Side-chain changes in a minibinder against a Thermotogota rubrerythrin-domain protein

The starting design was an 85-residue, three-helix minibinder that lay against a largely helical surface of its target, a rubrerythrin diiron-binding domain-containing protein from Thermotogota.

Target sequence: MFSAHEILDIALNIEVEGFKFYREMADKAKDESTRSTFKFLAAQEEEHMVTFRTLLKKFEDEAQDLLNWDEATEYLKTLSEHKVFPDAKTLEEMFKDSTPEEVIKYAIEREKDTVIFYYELLDMLRDYEAKEAVNKIIKEEKKHVVILRELL

Starting design: MSIYVMHYFMLRVIYRRLRNRDNSPDVRIARRLYRRARRLFRRFRREQARNGTVSLRTAVRFPETLIRLAQQLLRIIERLRRRRQ

Folding the sequences together gives this model.
């Protein structure tokens, strides 16, 4: 469905959003342990941004306009069914107020989603160097889940 | 809610591939929905930065808009596939 260049560009954007998230949460953290953890995670996300930018340059000339219509159709059908996202009632219960614990739980879900996505990226990549870099990042993202859970 | 962001970027790729291959009203609707999704994405980001989470309004409206965009892109793809047969 997506080219390696397109998938890597999506990954870069995800890391940019993660960097901004952790940087801003570090600025607002009241507890030193939490602040230090968020600063560390932001630095890790920034390193991942550099990695993905380097990989994007490698695949710059391999960006092909090849759309797999069957895969795109199946993806769009799945998303259209409304089962992918929580319903409004569930959301109302989740979003009463934000607390430090809610922020940490949210961050954990972000890391888990990122790990799942990057495993799919591995399956789409053919280049050994790119696969090795992504594998290293996956291992780091898994450690982020553990680190964040320890703050709870 | 990282899943919302991932689906936004994936739909952006599909929309960008389709927007110049079709000139029906469905493309105009998809463009409008994409712009709305982009505004909701920006709001989602600002709320996360400010509060660490997102408001209920954004959490409801963002996926609703993503679903509607997906439906419009599906209509465009189905039309294009029929024309190729």
């Amino acid at each position: 469905m997506f080219s390696a260049h397109e998938i890597l560009d999506i990954a870069l954007n995800i890391e940019v959003e993660g960097f901004k998230f952790y940087r801003e949460m570090a600025d607002k953290a009241k507890d030193e342990s939490t602040r230090s953890t968020f600063k560390f995670l932001a630095a890790q996300e920034e390193e991942h941004m550099v990695t993905f930018r380097t990989l994007l340059k490698k695949f710059e000339d391999e960006a092909q306009d090849l759309l797999n219509w069957d895969e795109a159709t199946e993806y769009l059908k799945t998303l259209s069914e409304h089962k992918v996202f929580p319903d409004a009632k569930t959301l109302e219960e989740m979003f009463k107020d934000s607390t430090p614990e809610e922020v940490i739980k949210y961050a954990i879900e972000r890391e888990k989603d990122t790990v799942i996505f990057y495993y799919e990226l591995l399956d789409m990549l053919r280049d050994y160097e790119a696969k090795e870099a992504v594998n290293k990042i996956i291992k780091e993202e898994k450690k982020h889940v553990v680190i964040l859970r320890e703050l709870l | 809610m990282s899943i919302y962001v991932m689906h936004y970027f994936m739909l952006r790729v599909i929309y960008r591939r389709l927007r110049n291959r079709d000139n029906s009203p469905d493309v105009r609707i998809a463009r409008r929905l994409y712009r709305r999704a982009r505004r909701l994405f920006r709001r989602f980001r600002r709320e996360q930065a400010r509060n660490g989470t997102v408001s209920l309004r954004t959490a409801v409206r963002f996926p609703e808009t993503l679903i509607r965009l997906a439906q419009q892109l599906l209509r465009i793809i189905e039309r294009l596939r029929r024309r190729r047969q």

The structures and changes in binding described here were all predicted, and none was measured.

Binder helix 1 set M6, H7, M10 and I14 against a hydrophobic surface that included target F2, Y75, L79 and F117. Helix 3 ran from target F95 past F85 and L76 to W69, while helix 2 made more polar contacts around target E17, K28 and Y106. Each variant was built on the best design up to that point, the current lead.

With L11W, the binder was predicted to hold the target far less firmly. The leucine in helix 1 had rested against target L79, and with tryptophan there the complex could not be modelled reliably. The indole was probably too bulky for the space.

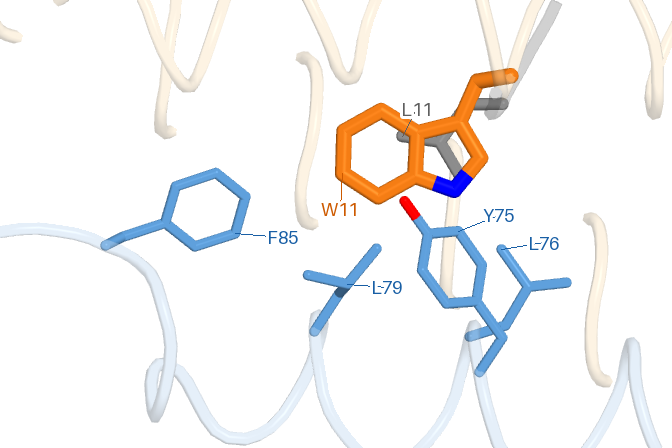
Binder L11W near target Y75, L76, L79 and F85, with the old side chain in gray, the new one in orange and target residues in blue. Here and below, any dashes link polar atoms that lie close in one sampled model; only those that persist from model to model count as bonds in the text.

Adding L73M/R81Y to helix 3 was expected to make binding weaker. Methionine kept the leucine's contact with target L76. Tyrosine still lay against target W69, but gave up the arginine's salt bridge to D70 and hydrogen bond to T73. Binder R17 also lost its hydrogen bond to the backbone of target M1, and the cost could not be assigned to either mutation alone.

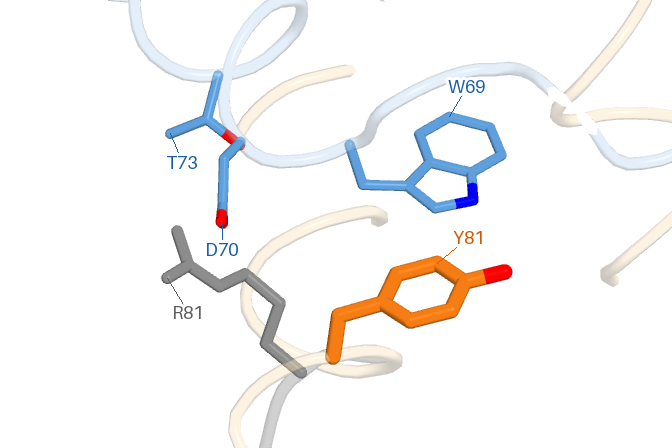
Binder R81Y with target W69, D70 and T73.

With Y4M, the modelled binder seemed likely to bind just as before, and the starting design remained the current lead. Both side chains met target F85 from the beginning of helix 1, which suggested that this contact did not require an aromatic ring.

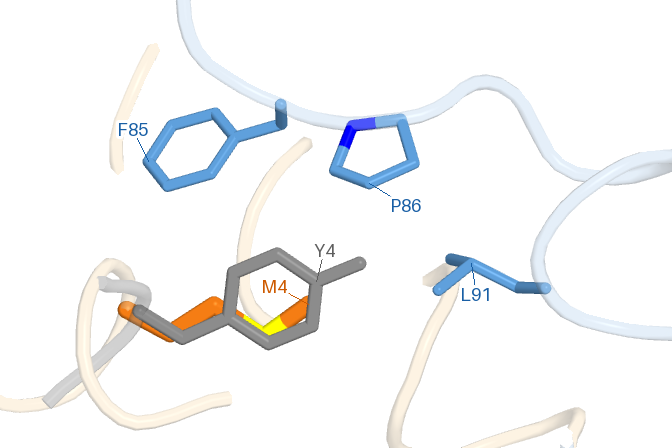
Binder Y4M beside target F85, P86 and L91.

With P63Y/Q71Y, the binder's predicted hold was less firm. In helix 3, the proline had sat against target F85, while the glutamine only grazed target S80. The variant had no dependable placement on the target, so its contacts could not explain the loss.

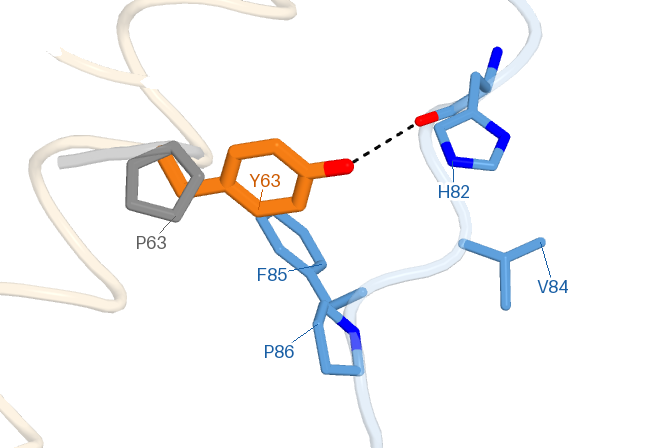
Binder P63Y near target H82, V84, F85 and P86.

Introducing I3F weakened the computed binding. The isoleucine's backbone had hydrogen-bonded to target D113 at the start of helix 1. Phenylalanine could in principle make the same bond, but the binding arrangement became uncertain, perhaps because the ring crowded the neighbouring target loop.

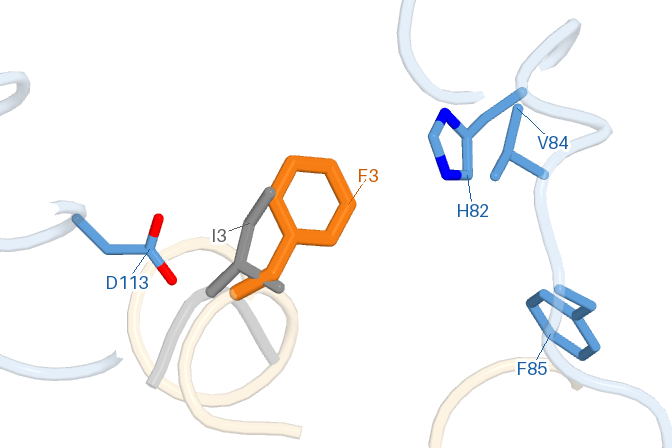
Binder I3F with target H82, V84, F85 and D113.

With S2N, the binder was expected to bind less avidly. The serine had tucked against target R110 and D113 at the tip of helix 1, and no reliable complex emerged with asparagine. A small side chain may simply have fitted this close approach better.

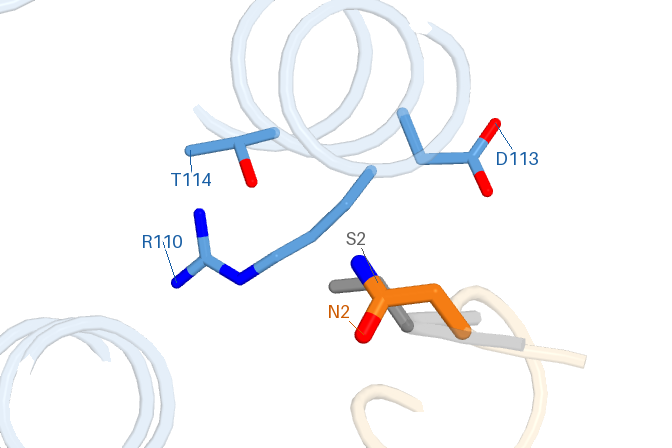
Binder S2N beside target R110, D113 and T114.

With L73V, the binder held the target just as firmly in the prediction, and the mutation was not kept. Valine still reached target L76 from helix 3, so a shorter aliphatic group apparently sufficed. The salt bridge from binder R21 to target D65 disappeared without evident cost.

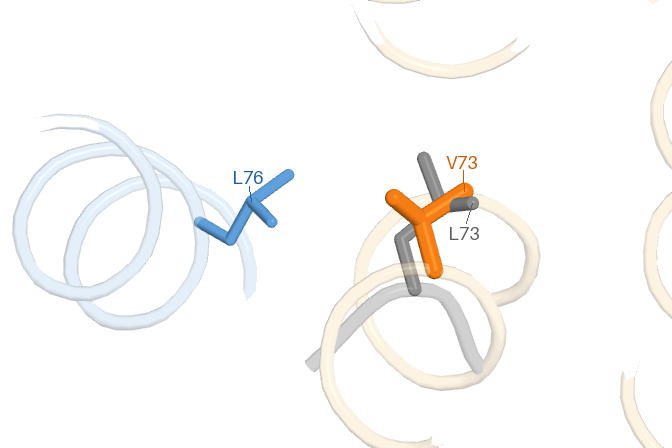
Binder L73V next to target L76.

Adding L11Q made no real difference to predicted binding, so the leucine stayed. Glutamine preserved the contact with target L79. Set beside the tryptophan result, this suggested that the position tolerated polarity much better than bulk.

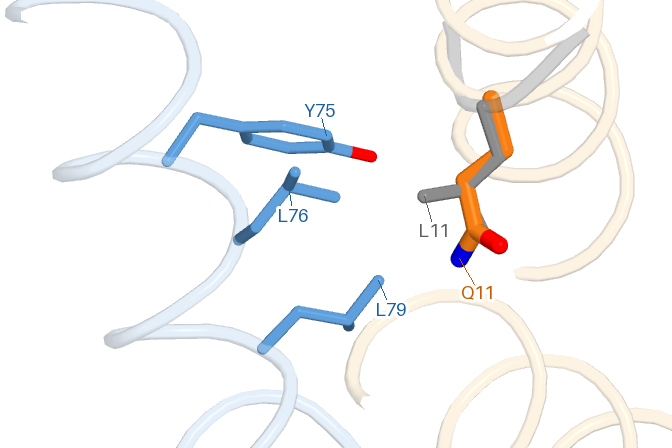
Binder L11Q with target Y75, L76 and L79.

With T53I, the binder was predicted to bind more avidly, and this variant became the current lead. In the loop between helices 2 and 3, threonine had only brushed target S98 and E102, whereas isoleucine settled against target Y106. Replacing the hydroxyl with hydrocarbon probably gave that aromatic ring a better surface to lie on.

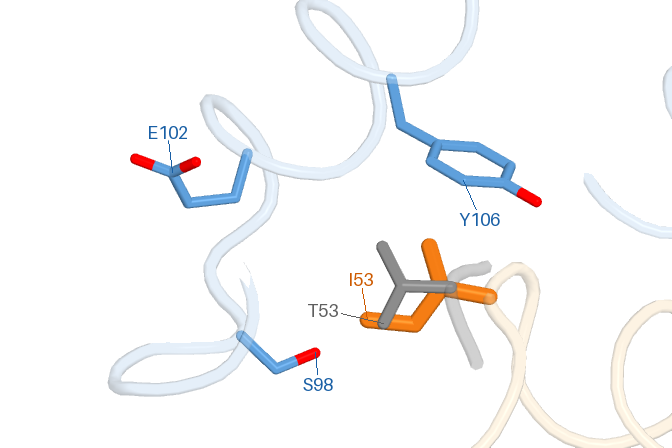
Binder T53I near target S98, E102 and Y106.

With V13L/F44Y, the computed hold on the target was far less firm. In helix 1, leucine kept the valine's contacts with target F2 and E6 and added I10. In helix 2, tyrosine hydrogen-bonded to target Y106, which the phenylalanine had scarcely reached. However, binder M1 lost its packing against target F95 and Y106, and binder H7 came away from target F85. One or both larger side chains may have gained local contacts by disturbing the wider fit.

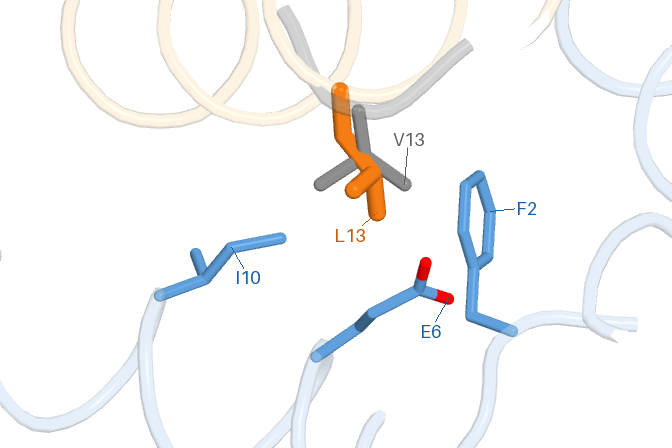
Binder V13L with target F2, E6 and I10.

Adding R81M was expected to leave binding no different, and it was not carried forward. Methionine stayed against target W69 but could make neither the salt bridge to D70 nor the hydrogen bond to T73. Those polar links therefore looked dispensable, and their loss alone was unlikely to explain the L73M/R81Y result.

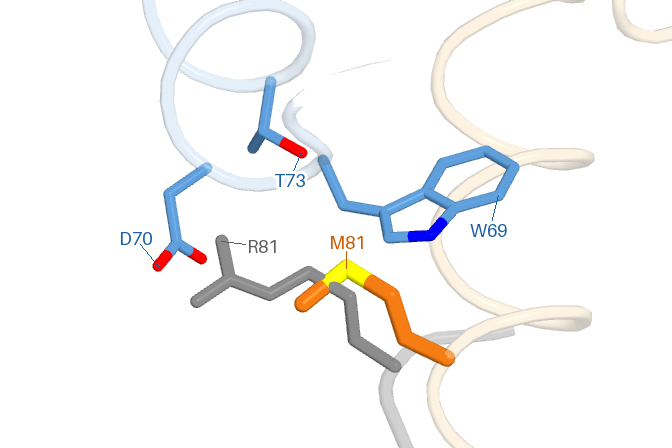
Binder R81M beside target W69, D70 and T73.

With V54P, the modelled binder bound more avidly, and the mutation joined T53I in the current lead. The valine had touched target F95, while proline reached both F95 and Y106. Binder M1 also gained target P86 and exchanged its packing on Y106 for a backbone hydrogen bond. Because proline restricts the backbone, it may have steadied the loop in a shape that suited the two rings.

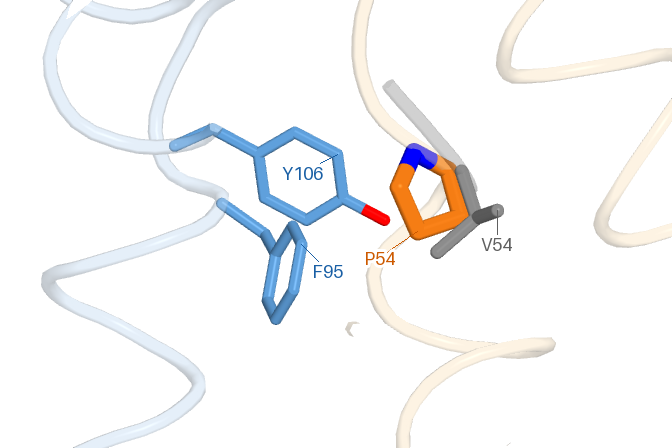
Binder V54P with target F95 and Y106.

With L74F, the binder was predicted to hold the target less firmly. Leucine in helix 3 had fitted against target T73, L76 and K77, but phenylalanine lost K77. The flat ring seemed to match this stretch of target helix less well than a branched side chain.

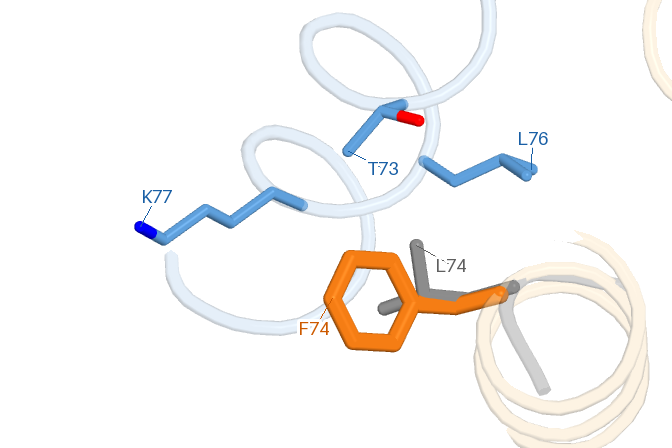
Binder L74F near target T73, L76 and K77.

Adding M10K/R21Y to helix 1 tightened the predicted binding, and both mutations entered the current lead. Methionine had lain against target F2, I10 and Y75. Lysine kept F2 and Y75, traded I10 for F117, and formed a salt bridge with target E120. Its methylene groups could plausibly serve the hydrophobic patch while its amine reached the acid beyond. Meanwhile, the new tyrosine leaned on target W69, where the arginine had by then only skimmed D65, L67 and W69. Either mutation, or both, could have supplied the gain.

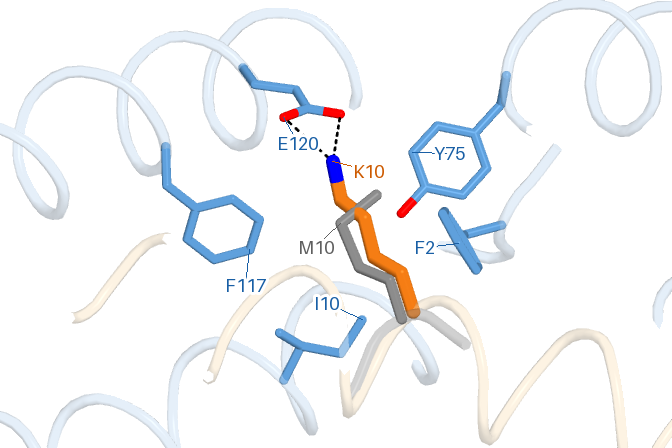
Binder M10K among target F2, I10, Y75, F117 and E120.

With P54F/R81K, the binder was expected to bind far less avidly. Phenylalanine retained target F95 but lost Y106, and lysine retained target W69 and the D70 salt bridge but lost the bond to T73. Binder I53 also left target F95, and binder I3 lost target V84 and its backbone bond to D113. Since position 81 had tolerated methionine, the loop mutation was the likelier cause, although it was not tested alone.

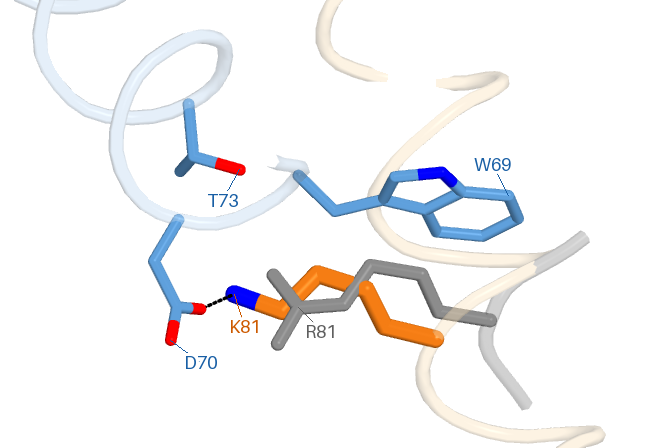
Binder R81K with target W69, D70 and T73.

With K10F/P63L, the modelled binder held on less firmly. Phenylalanine covered target F2, Y75 and F117 as lysine had, and added I10, but the salt bridge to E120 was gone. Leucine kept the proline's contact with target F85. The result was consistent with a useful salt bridge, though both variants that replaced binder P63 had fared worse, so that change may also have mattered.

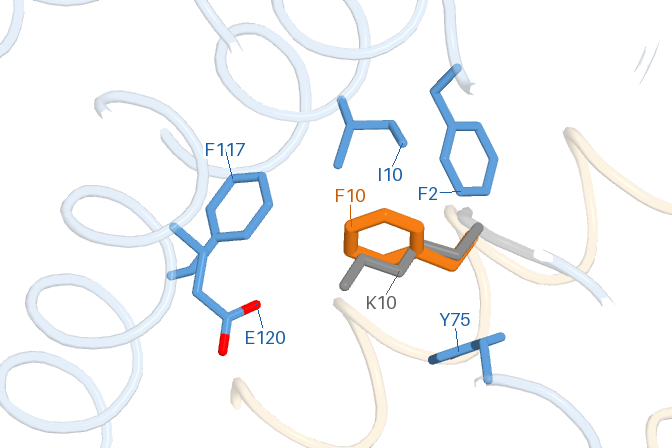
Binder K10F among target F2, I10, Y75, F117 and E120.

Introducing I53S made the computed binding weaker. In the current lead, isoleucine was nestled among target F95, E102, V103 and Y106. Serine kept only F95 and added a hydrogen bond to target S98, which apparently did not repay the lost packing. As with the original threonine, a small hydroxyl-bearing residue served this loop less well.

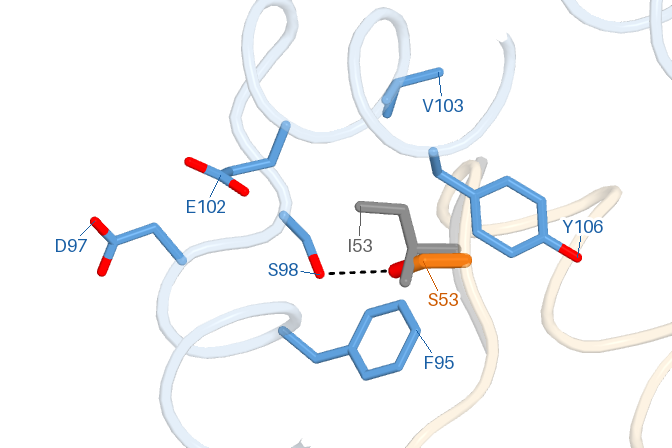
Binder I53S near target F95, S98, E102, V103 and Y106.

With N20R/R45Q, the binder was predicted to bind much as before, and neither mutation was kept. Position 20 in helix 1 made no consistent contact with either side chain. In helix 2, glutamine replaced the arginine's salt bridge to target E17 with a hydrogen bond and removed a positive charge from beside target K20. The lost attraction and the relieved repulsion may have roughly cancelled.

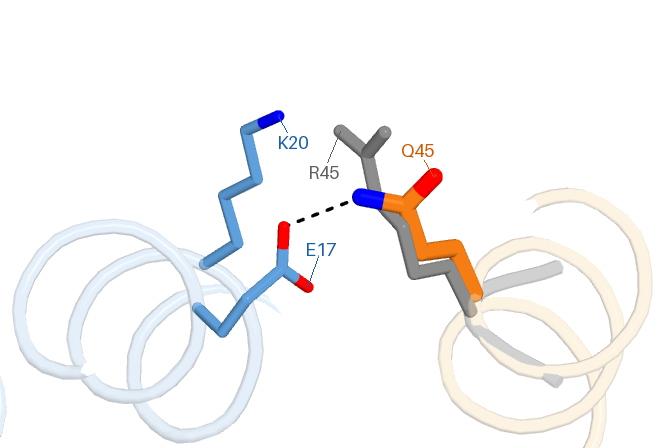
Binder R45Q beside target E17 and K20.

The best design overall carried M10K/R21Y/T53I/V54P. It was predicted to bind far more tightly than the starting design, and its interface was modelled with confidence.

Final design: MSIYVMHYFKLRVIYRRLRNYDNSPDVRIARRLYRRARRLFRRFRREQARNGIPSLRTAVRFPETLIRLAQQLLRIIERLRRRRQ

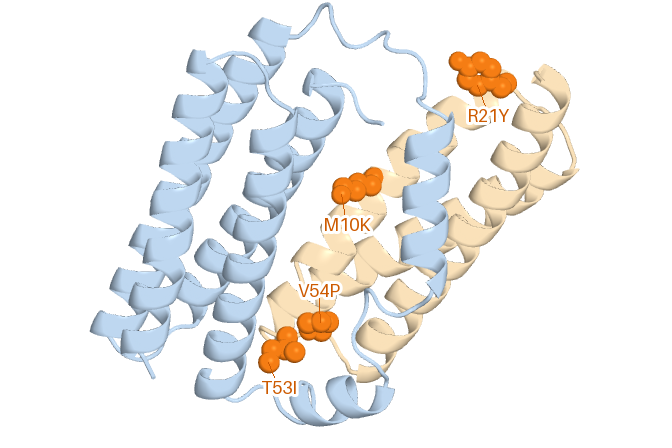
The whole final complex, with the target in pale blue, the binder in pale orange and the side chains changed by M10K/R21Y/T53I/V54P as orange spheres.

Taken together, the predictions favored a binder whose first and third helices covered the hydrophobic surface formed by target F2, W69, Y75, L76, L79 and F85, with a loop fitted against target F95 and Y106. The clearest preferences lay in that loop, for a branched hydrophobic residue at binder position 53 and proline at 54. In helix 1, they favored the pairing of a lysine at 10, reaching across aromatic residues to target E120, with a tyrosine at 21 against target W69.

They also favored keeping a small serine at binder position 2 and aliphatic residues at 3 and 74, and gave no reason to replace V13, F44 or P63. Positions 4, 11, 73 and 81 each accepted a non-aromatic substitute that preserved their packing, and the salt bridges from 45 and 81 appeared optional. The changes to avoid were large rings at 3, 11, 74 and probably 54, a small polar residue at 53, and extra local contacts that came at the expense of the surrounding fit.